The starting design is a nanobody modelled against an archaeal holo-[acyl-carrier-protein] synthase, gripping a largely helical surface with all three CDR loops.

Target: MITIGVDIESVTRFRNIPLNENKEFYERVFTQKEIAYCTSKASPAQHFASRFCAKEACVKALLQHDPTWKLDLKHIEVRNDKHGRPSIKVVENTDIELAISMSHSLDTAIATVLATRGKK

Starting nanobody: QVQLQESGGGSVQAGGSLRLSCVASGSTLTIYLMDWYRQAPGKQRELVAGISRGDTTAYGDFVKGRFTISRDNAKNTVYLQMDSLKPEDTAVYYCAAFIRPRGSPPGLYWGHGTQVTVSS

Here is the predicted structure of the unmutated complex.
Amino acid sequence: MITIGVDIESVTRFRNIPLNENKEFYERVFTQKEIAYCTSKASPAQHFASRFCAKEACVKALLQHDPTWKLDLKHIEVRNDKHGRPSIKVVENTDIELAISMSHSLDTAIATVLATRGKK
Amino acid sequence: QVQLQESGGGSVQAGGSLRLSCVASGSTLTIYLMDWYRQAPGKQRELVAGISRGDTTAYGDFVKGRFTISRDNAKNTVYLQMDSLKPEDTAVYYCAAFIRPRGSPPGLYWGHGTQVTVSS
């Protein structure tokens, strides 16, 4: 079974929650690897918004497989390979395969996640 | 419009207990995080306790098992049970939440605060 989640987010909302004033919020939502990646970029807010977008899309896709799952955004991690291609995973291993596509404009980020449950 | 309303503050003797409540009001909300912060005069605001949508909890180091955060999703309410209170717990306690209102991007919202006073 294949499920799909989509999410759209505002970059300005993340720009209005600066990391240096909201460290606990960021550490509750993003992994340390994600924080390090986003803060290394010229526009950290854009990258935080895109990752939040991806995580939320992922939650929506996963909950269609099992609505009883207790999913936190911190337990879903967006990574980039050496070519900058994004991938997404649940930090704790699952039998769910995930595919992601992401895009953004100046103030808007969008992400789509497909979730495929493997055979038992 | 999202509003956070704290209640349950007051005066208590050392060793006593208080239960704080925070209600998030507004049409159809997705609540990602609901947290309690405190600030004493002349001190920095600090995290007391927080709970995520997936029921992951966090506590400030000073809590040392004395406080318990919980929530009622049906009422959009978070509770802070504070036991074994000490004079150093005297502060204004603030509810803070990361919430997506229907039709809007998510944001960080703060309540007005409730005074907790612990006398020796």

Numbering is sequential along each chain, not by an antibody scheme. CDR1 sets Tyr32 against target Phe52, Glu56 and Leu73, and pairs Asp35 with target Arg28. CDR2 hydrogen-bonds to target Asp72. CDR3 rests Phe98 on target Phe25 and Phe52, and pairs Arg100 with target Asp7 and Glu9. Every structure and outcome here is a computer prediction, untested by experiment.

Round 1 makes Ser52Thr, Ala58Lys and Ser104Glu. Should these swaps be adopted, the target is predicted to be held more tightly. Thr52 keeps the hydrogen bond to target Asp72 and adds close contact. Ala58 lay against target Arg28; the longer, positive Lys58 forms a salt bridge with target Glu24. Glu104 only grazes target Arg13. The CDR2 additions plausibly explain the gain, and all three swaps enter the running best.

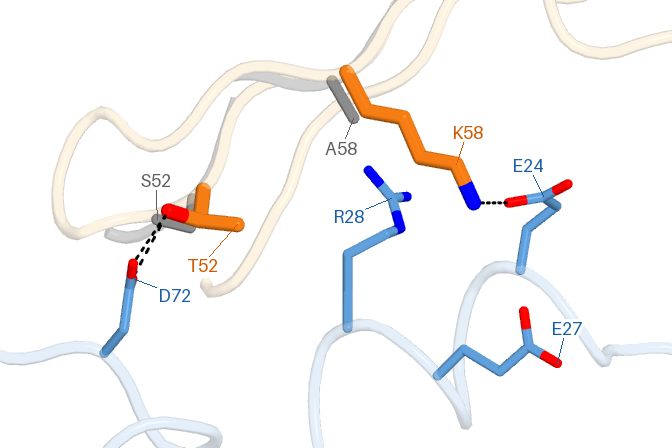
Ser52Thr and Ala58Lys near target Glu24, Arg28 and Asp72, with old side chains gray, new ones orange and target residues blue. The close-ups each come from a single predicted structure, whose polar contacts are dashed; the discussion ignores those that don't recur across predictions.

Round 2 tries Leu33Phe, Ile51Tyr and Arg100Tyr. Within the binder, these changes sharply decrease predicted affinity. No reliable placement emerges. Neutral tyrosine cannot replace Arg100's salt bridges to target Asp7 and Glu9, and the other new rings may crowd target Arg28.

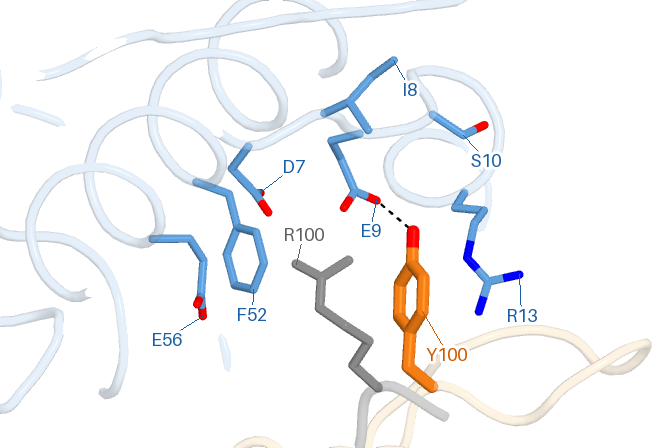
Arg100Tyr with target Asp7, Glu9 and Phe52.

For round 3, with Tyr32Ile, Gly50Asp and Leu108Ile, the computed binding call is a large loss. The model cannot settle on a complex. Isoleucine may fill Tyr32's space beside target Phe52 and Leu73 poorly, but the other swaps could equally be responsible.

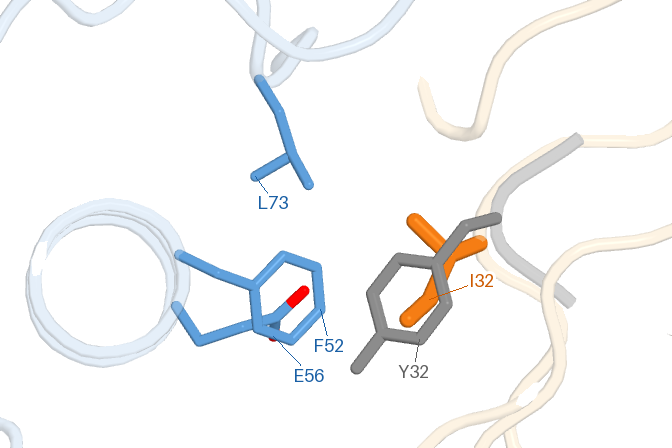
Tyr32Ile with target Phe52, Glu56 and Leu73.

Should round 4's Leu33Phe, Phe98Val and Pro106Asp be adopted, the expected hold is far weaker. Again the placement is uncertain. Valine shortens the side chain that reached target Phe25 and Phe52, while aspartate brings negative charge to where Pro106 touched the acidic target Glu9.

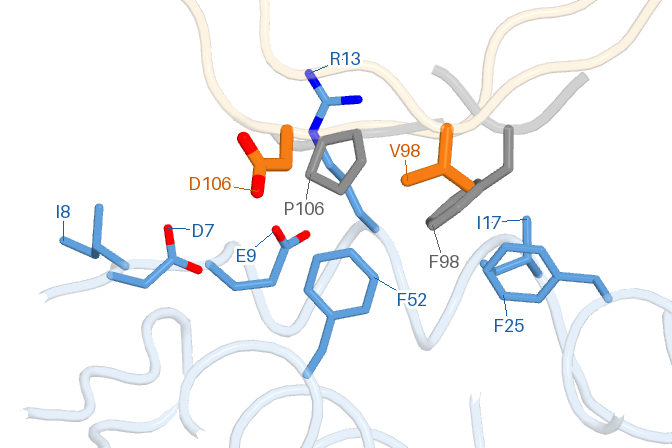
Pro106Asp and Phe98Val with target Glu9, Phe25 and Phe52.

In round 5, Phe98Ile, Arg100Leu and Leu108Met greatly decrease modelled affinity. The nanobody shifts. Ile98 loses target Phe52, Leu100 trades its salt bridges for contact with that ring, and Met108 leaves target Ile17 for Glu24 and Phe25. Binder Gly54 and Thr56 lose their hydrogen bonds to target Asp72. The new greasy contacts apparently cannot repay the polar ones lost.

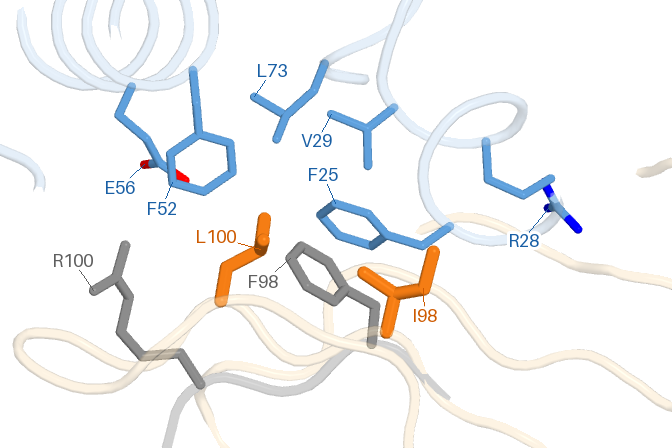
Arg100Leu and Phe98Ile, with the two binders overlaid, near target Phe25, Arg28 and Phe52.

Round 6 brings Tyr32Asn, Phe98Leu and Pro105Glu, and the predicted call is a loss. Asn32 hydrogen-bonds to target Glu56 but no longer reaches Phe52. Leu98 keeps its aromatic partners, and Glu105 gains a salt bridge to target Arg13. Losing two aromatic rings and proline's rigidity may outweigh that bridge.

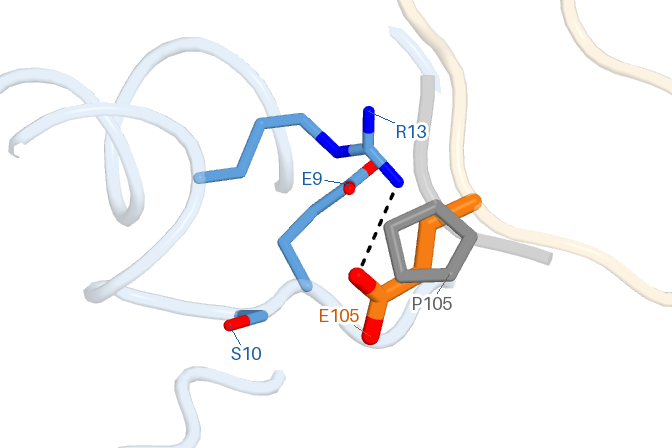
Pro105Glu with target Glu9, Ser10 and Arg13.

Should Tyr32Glu, Leu33Pro and Thr52Asp be adopted in round 7, the predicted grip is much weaker. Pro33 still touches target Arg28, but Glu32 has no lasting partner, and Asp52 replaces a hydrogen bond to target Asp72 with a like charge. Repulsion probably contributes as the nanobody moves and CDR2's other bonds to Asp72 break.

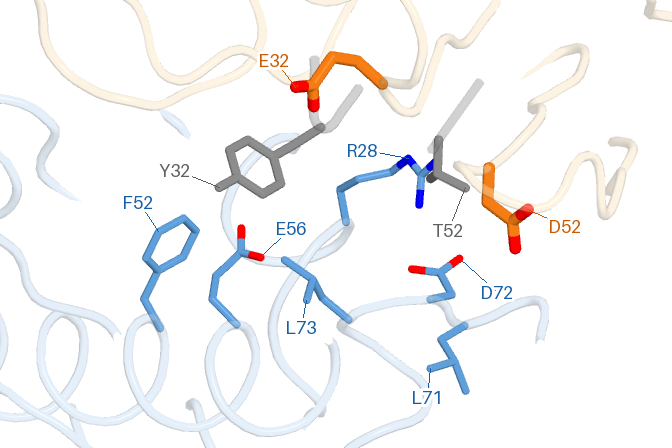
Thr52Asp and Tyr32Glu with target Glu56, Asp72 and Leu73.

Round 8's Lys58Ala, Pro101Gly and Pro106Ser steeply decrease computed affinity. No dependable complex forms in the model. Alanine cannot bridge to target Glu24, serine offers target Phe52 little surface, and removing two prolines may loosen CDR3.

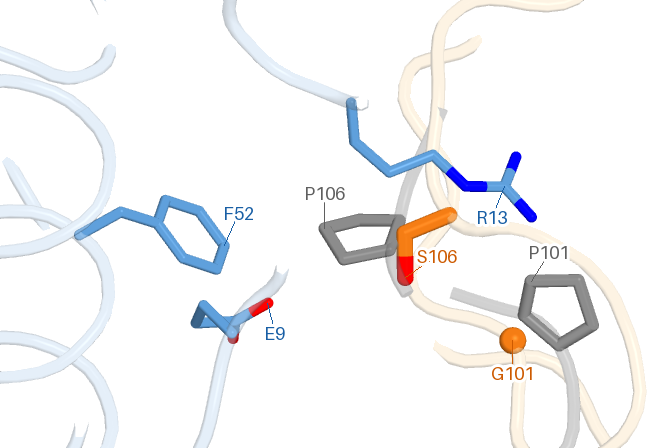
Pro106Ser and Pro101Gly, overlaid on the earlier design's pose, near target Glu9, Arg13 and Phe52.

For round 9, with Thr30Asn, Ile99Leu and Pro106Tyr, the predicted call is a gain. Tyr106 keeps proline's contacts with target Glu9 and Phe52, extends to Glu56, and hydrogen-bonds to both glutamates, reaching Glu9 through a backbone bond. Binder Tyr32 leaves target Phe52 and Glu56 to touch Val29 and hydrogen-bond to the backbone of Arg28 and Leu73. Positions 30 and 99 make no lasting contact, so Tyr106 is the likeliest cause, though not tested alone. All three join the running best.

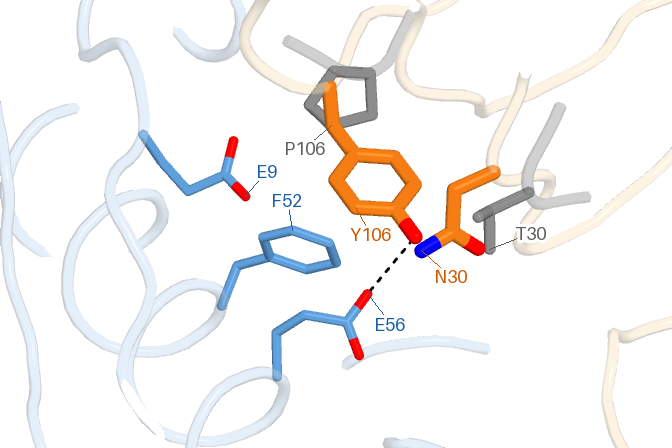
Pro106Tyr and Thr30Asn with target Glu9, Phe52 and Glu56.

Should round 10's Tyr32Phe, Thr52Arg and Thr56Lys be adopted, the target is expected to be held far more weakly. Phe32 lacks the hydroxyl for those backbone bonds. Arg52 forms a salt bridge with target Asp72, but binder Gly54 and Lys56 no longer bond to it, and binder Asp55 loses target Lys70. Short hydrogen-bonding groups seem to suit Asp72 better than long, positive ones.

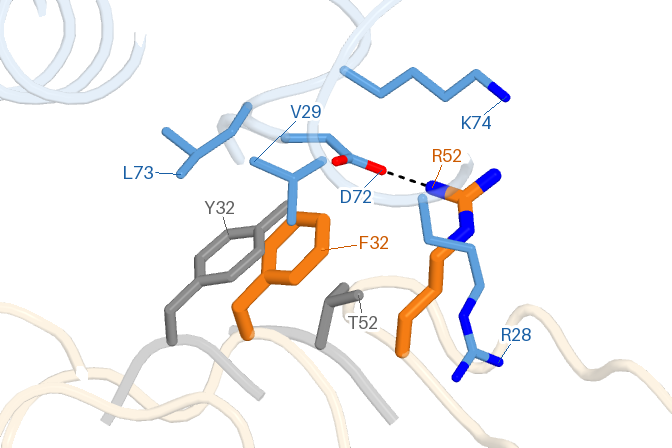
Tyr32Phe and Thr52Arg with target Arg28, Asp72 and Leu73.

In round 11, Tyr32Val, Thr56Asp and Leu108Glu greatly decrease predicted affinity. Val32 touches target Phe52 and Leu73 but loses the backbone bonds. Asp56 turns a hydrogen bond with target Asp72 into a meeting of like charges, and Glu108 gives up the hydrophobic contact with target Ile17.

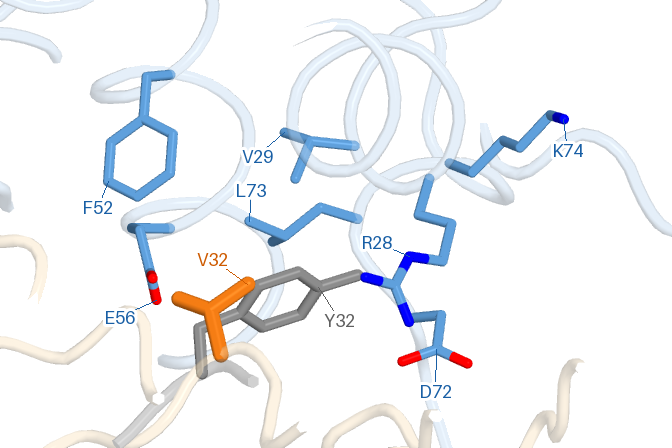
Tyr32Val with target Arg28, Val29, Phe52 and Leu73.

For round 12, with Asp35Glu, Phe98Leu and Leu108Phe, the computed call is a heavy loss. The model finds no trustworthy arrangement. Phe98 in the running best sits among target Phe14, Ile17, Phe25 and Phe52, which leucine may underfill. The longer Glu35 might also misalign the bridge to target Arg28.

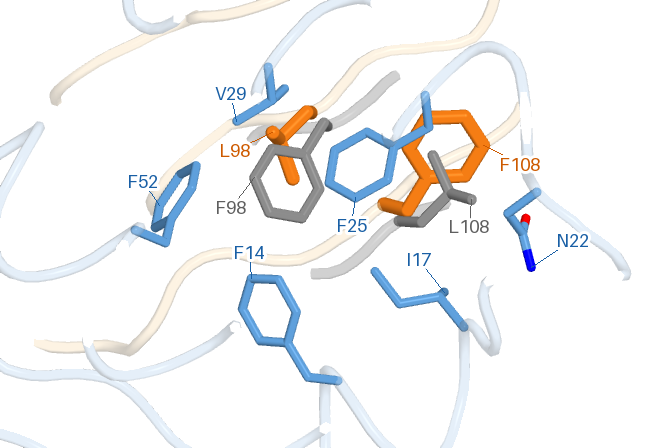
Phe98Leu and Leu108Phe with target Phe14, Ile17, Phe25 and Phe52.

Should round 13's Asn30Asp, Pro101Gly and Tyr106Phe be adopted, the predicted hold is about equally tight. Phe106 loses the hydrogen bond to target Glu56 but keeps the other contacts, suggesting that the ring matters more than its hydroxyl. Asp30's like charge near target Glu56 seems tolerated, and Gly101 has no regular partner. The running best is unchanged.

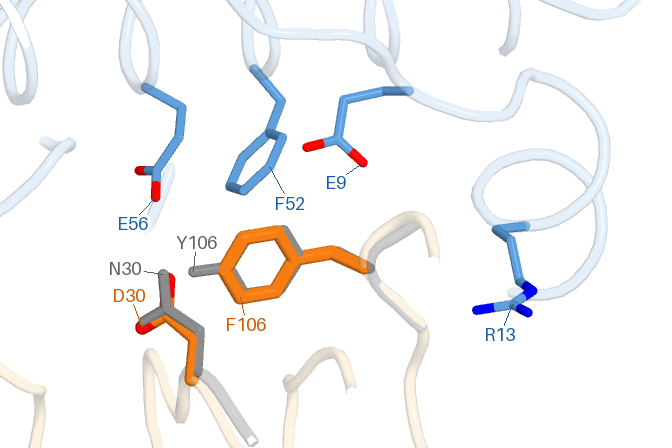
Tyr106Phe and Asn30Asp with target Glu9, Phe52 and Glu56.

Round 14's Gly50Tyr, Phe98Tyr and Leu108Phe sharply decrease expected affinity. With no credible placement, we can only infer causes. Every swap adds bulk, at position 50 beside target Arg28, and Tyr98 brings a hydroxyl to a hydrophobic patch.

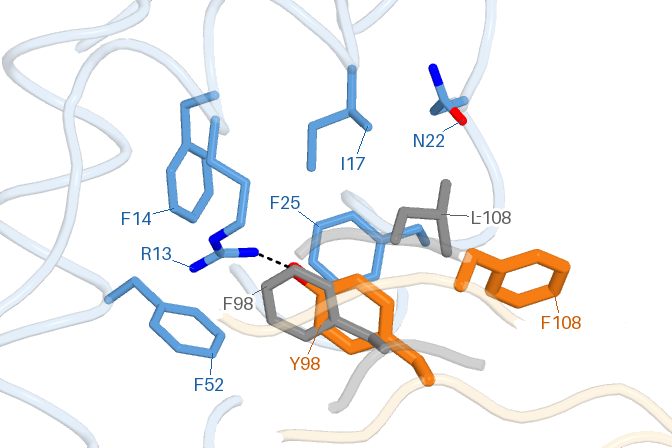
Phe98Tyr and Leu108Phe with target Phe14, Ile17, Phe25 and Phe52.

For round 15, with Tyr32Phe, Leu33Gln and Tyr109Gln, the predicted call is a large loss. The binding geometry is unresolved. Phe32 again removes the hydroxyl, Gln33 adds polarity near target Phe25, and Gln109 may miss Tyr109's hydrogen bond to target Arg13.

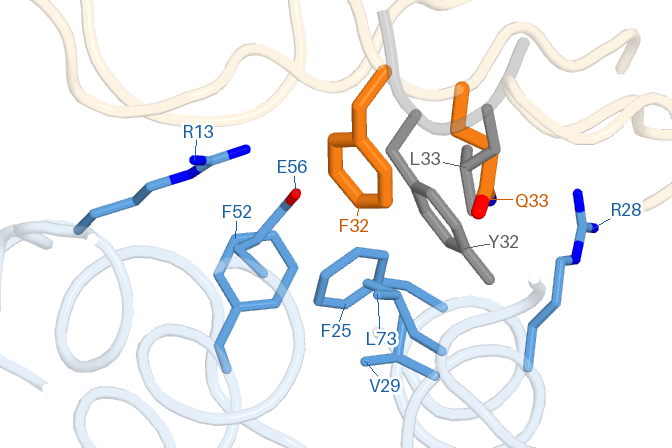
Tyr32Phe and Leu33Gln with target Phe25, Arg28 and Leu73.

Should round 16's Gly50Trp, Phe98Tyr and Tyr106Lys be adopted, the modelled grip is far weaker. No convincing complex appears. Tryptophan may not fit beside target Arg28, and lysine, though opposite in charge to target Glu9 and Glu56, offers Phe52 no ring.

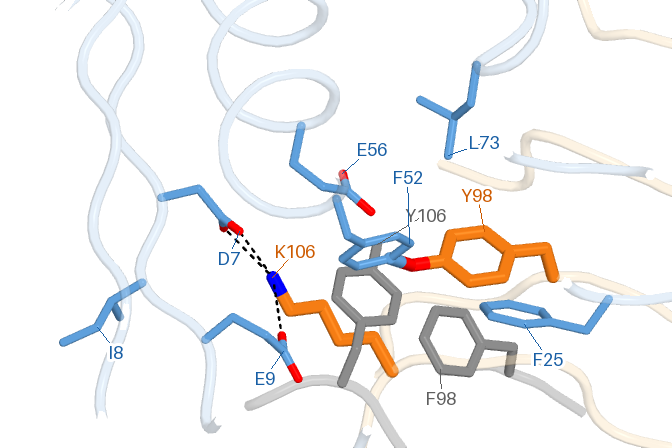
Tyr106Lys and Phe98Tyr with target Glu9, Phe25, Phe52 and Glu56.

The overall best is the round 9 design, carrying Thr30Asn, Ser52Thr, Ala58Lys, Ile99Leu, Ser104Glu and Pro106Tyr. Its interface is confidently modelled, and it is predicted to bind far better than the start.

Best design: QVQLQESGGGSVQAGGSLRLSCVASGSTLNIYLMDWYRQAPGKQRELVAGITRGDTTKYGDFVKGRFTISRDNAKNTVYLQMDSLKPEDTAVYYCAAFLRPRGEPYGLYWGHGTQVTVSS

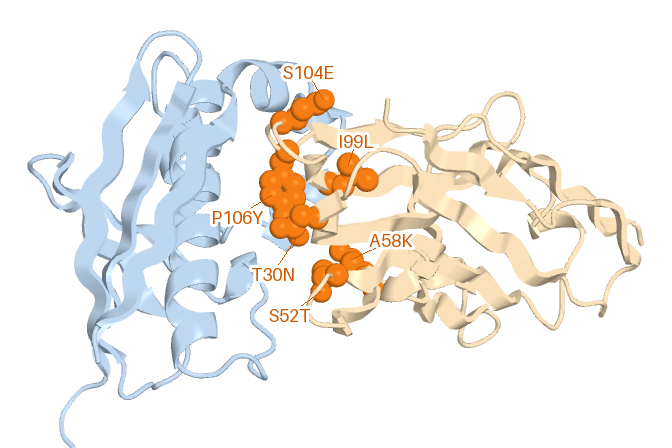
The whole final complex, target pale blue and binder pale orange, with side chains that differ from the start as orange spheres.

Since swaps always come in groups, single-position preferences remain inferences. The predictions favor Phe98 and Leu108 on the target's hydrophobic patch, an aromatic ring at binder position 106 beside target Phe52, and Tyr32 with its hydroxyl available to the target backbone. Target Asp72 appears to want small, neutral hydrogen-bond donors: binder Thr52, Thr56 and the Gly54 backbone.

Around this core, they favor matched charges: binder Asp35 with target Arg28, Arg53 with Glu56, Asp55 with Lys70, Lys58 with Glu24, Arg100 with Asp7 and Glu9, and Glu104 with Arg13. They argue against acidic or long basic side chains facing target Asp72, and against enlarging binder Gly50, replacing Tyr32 or Phe98, or removing the charge of Arg100.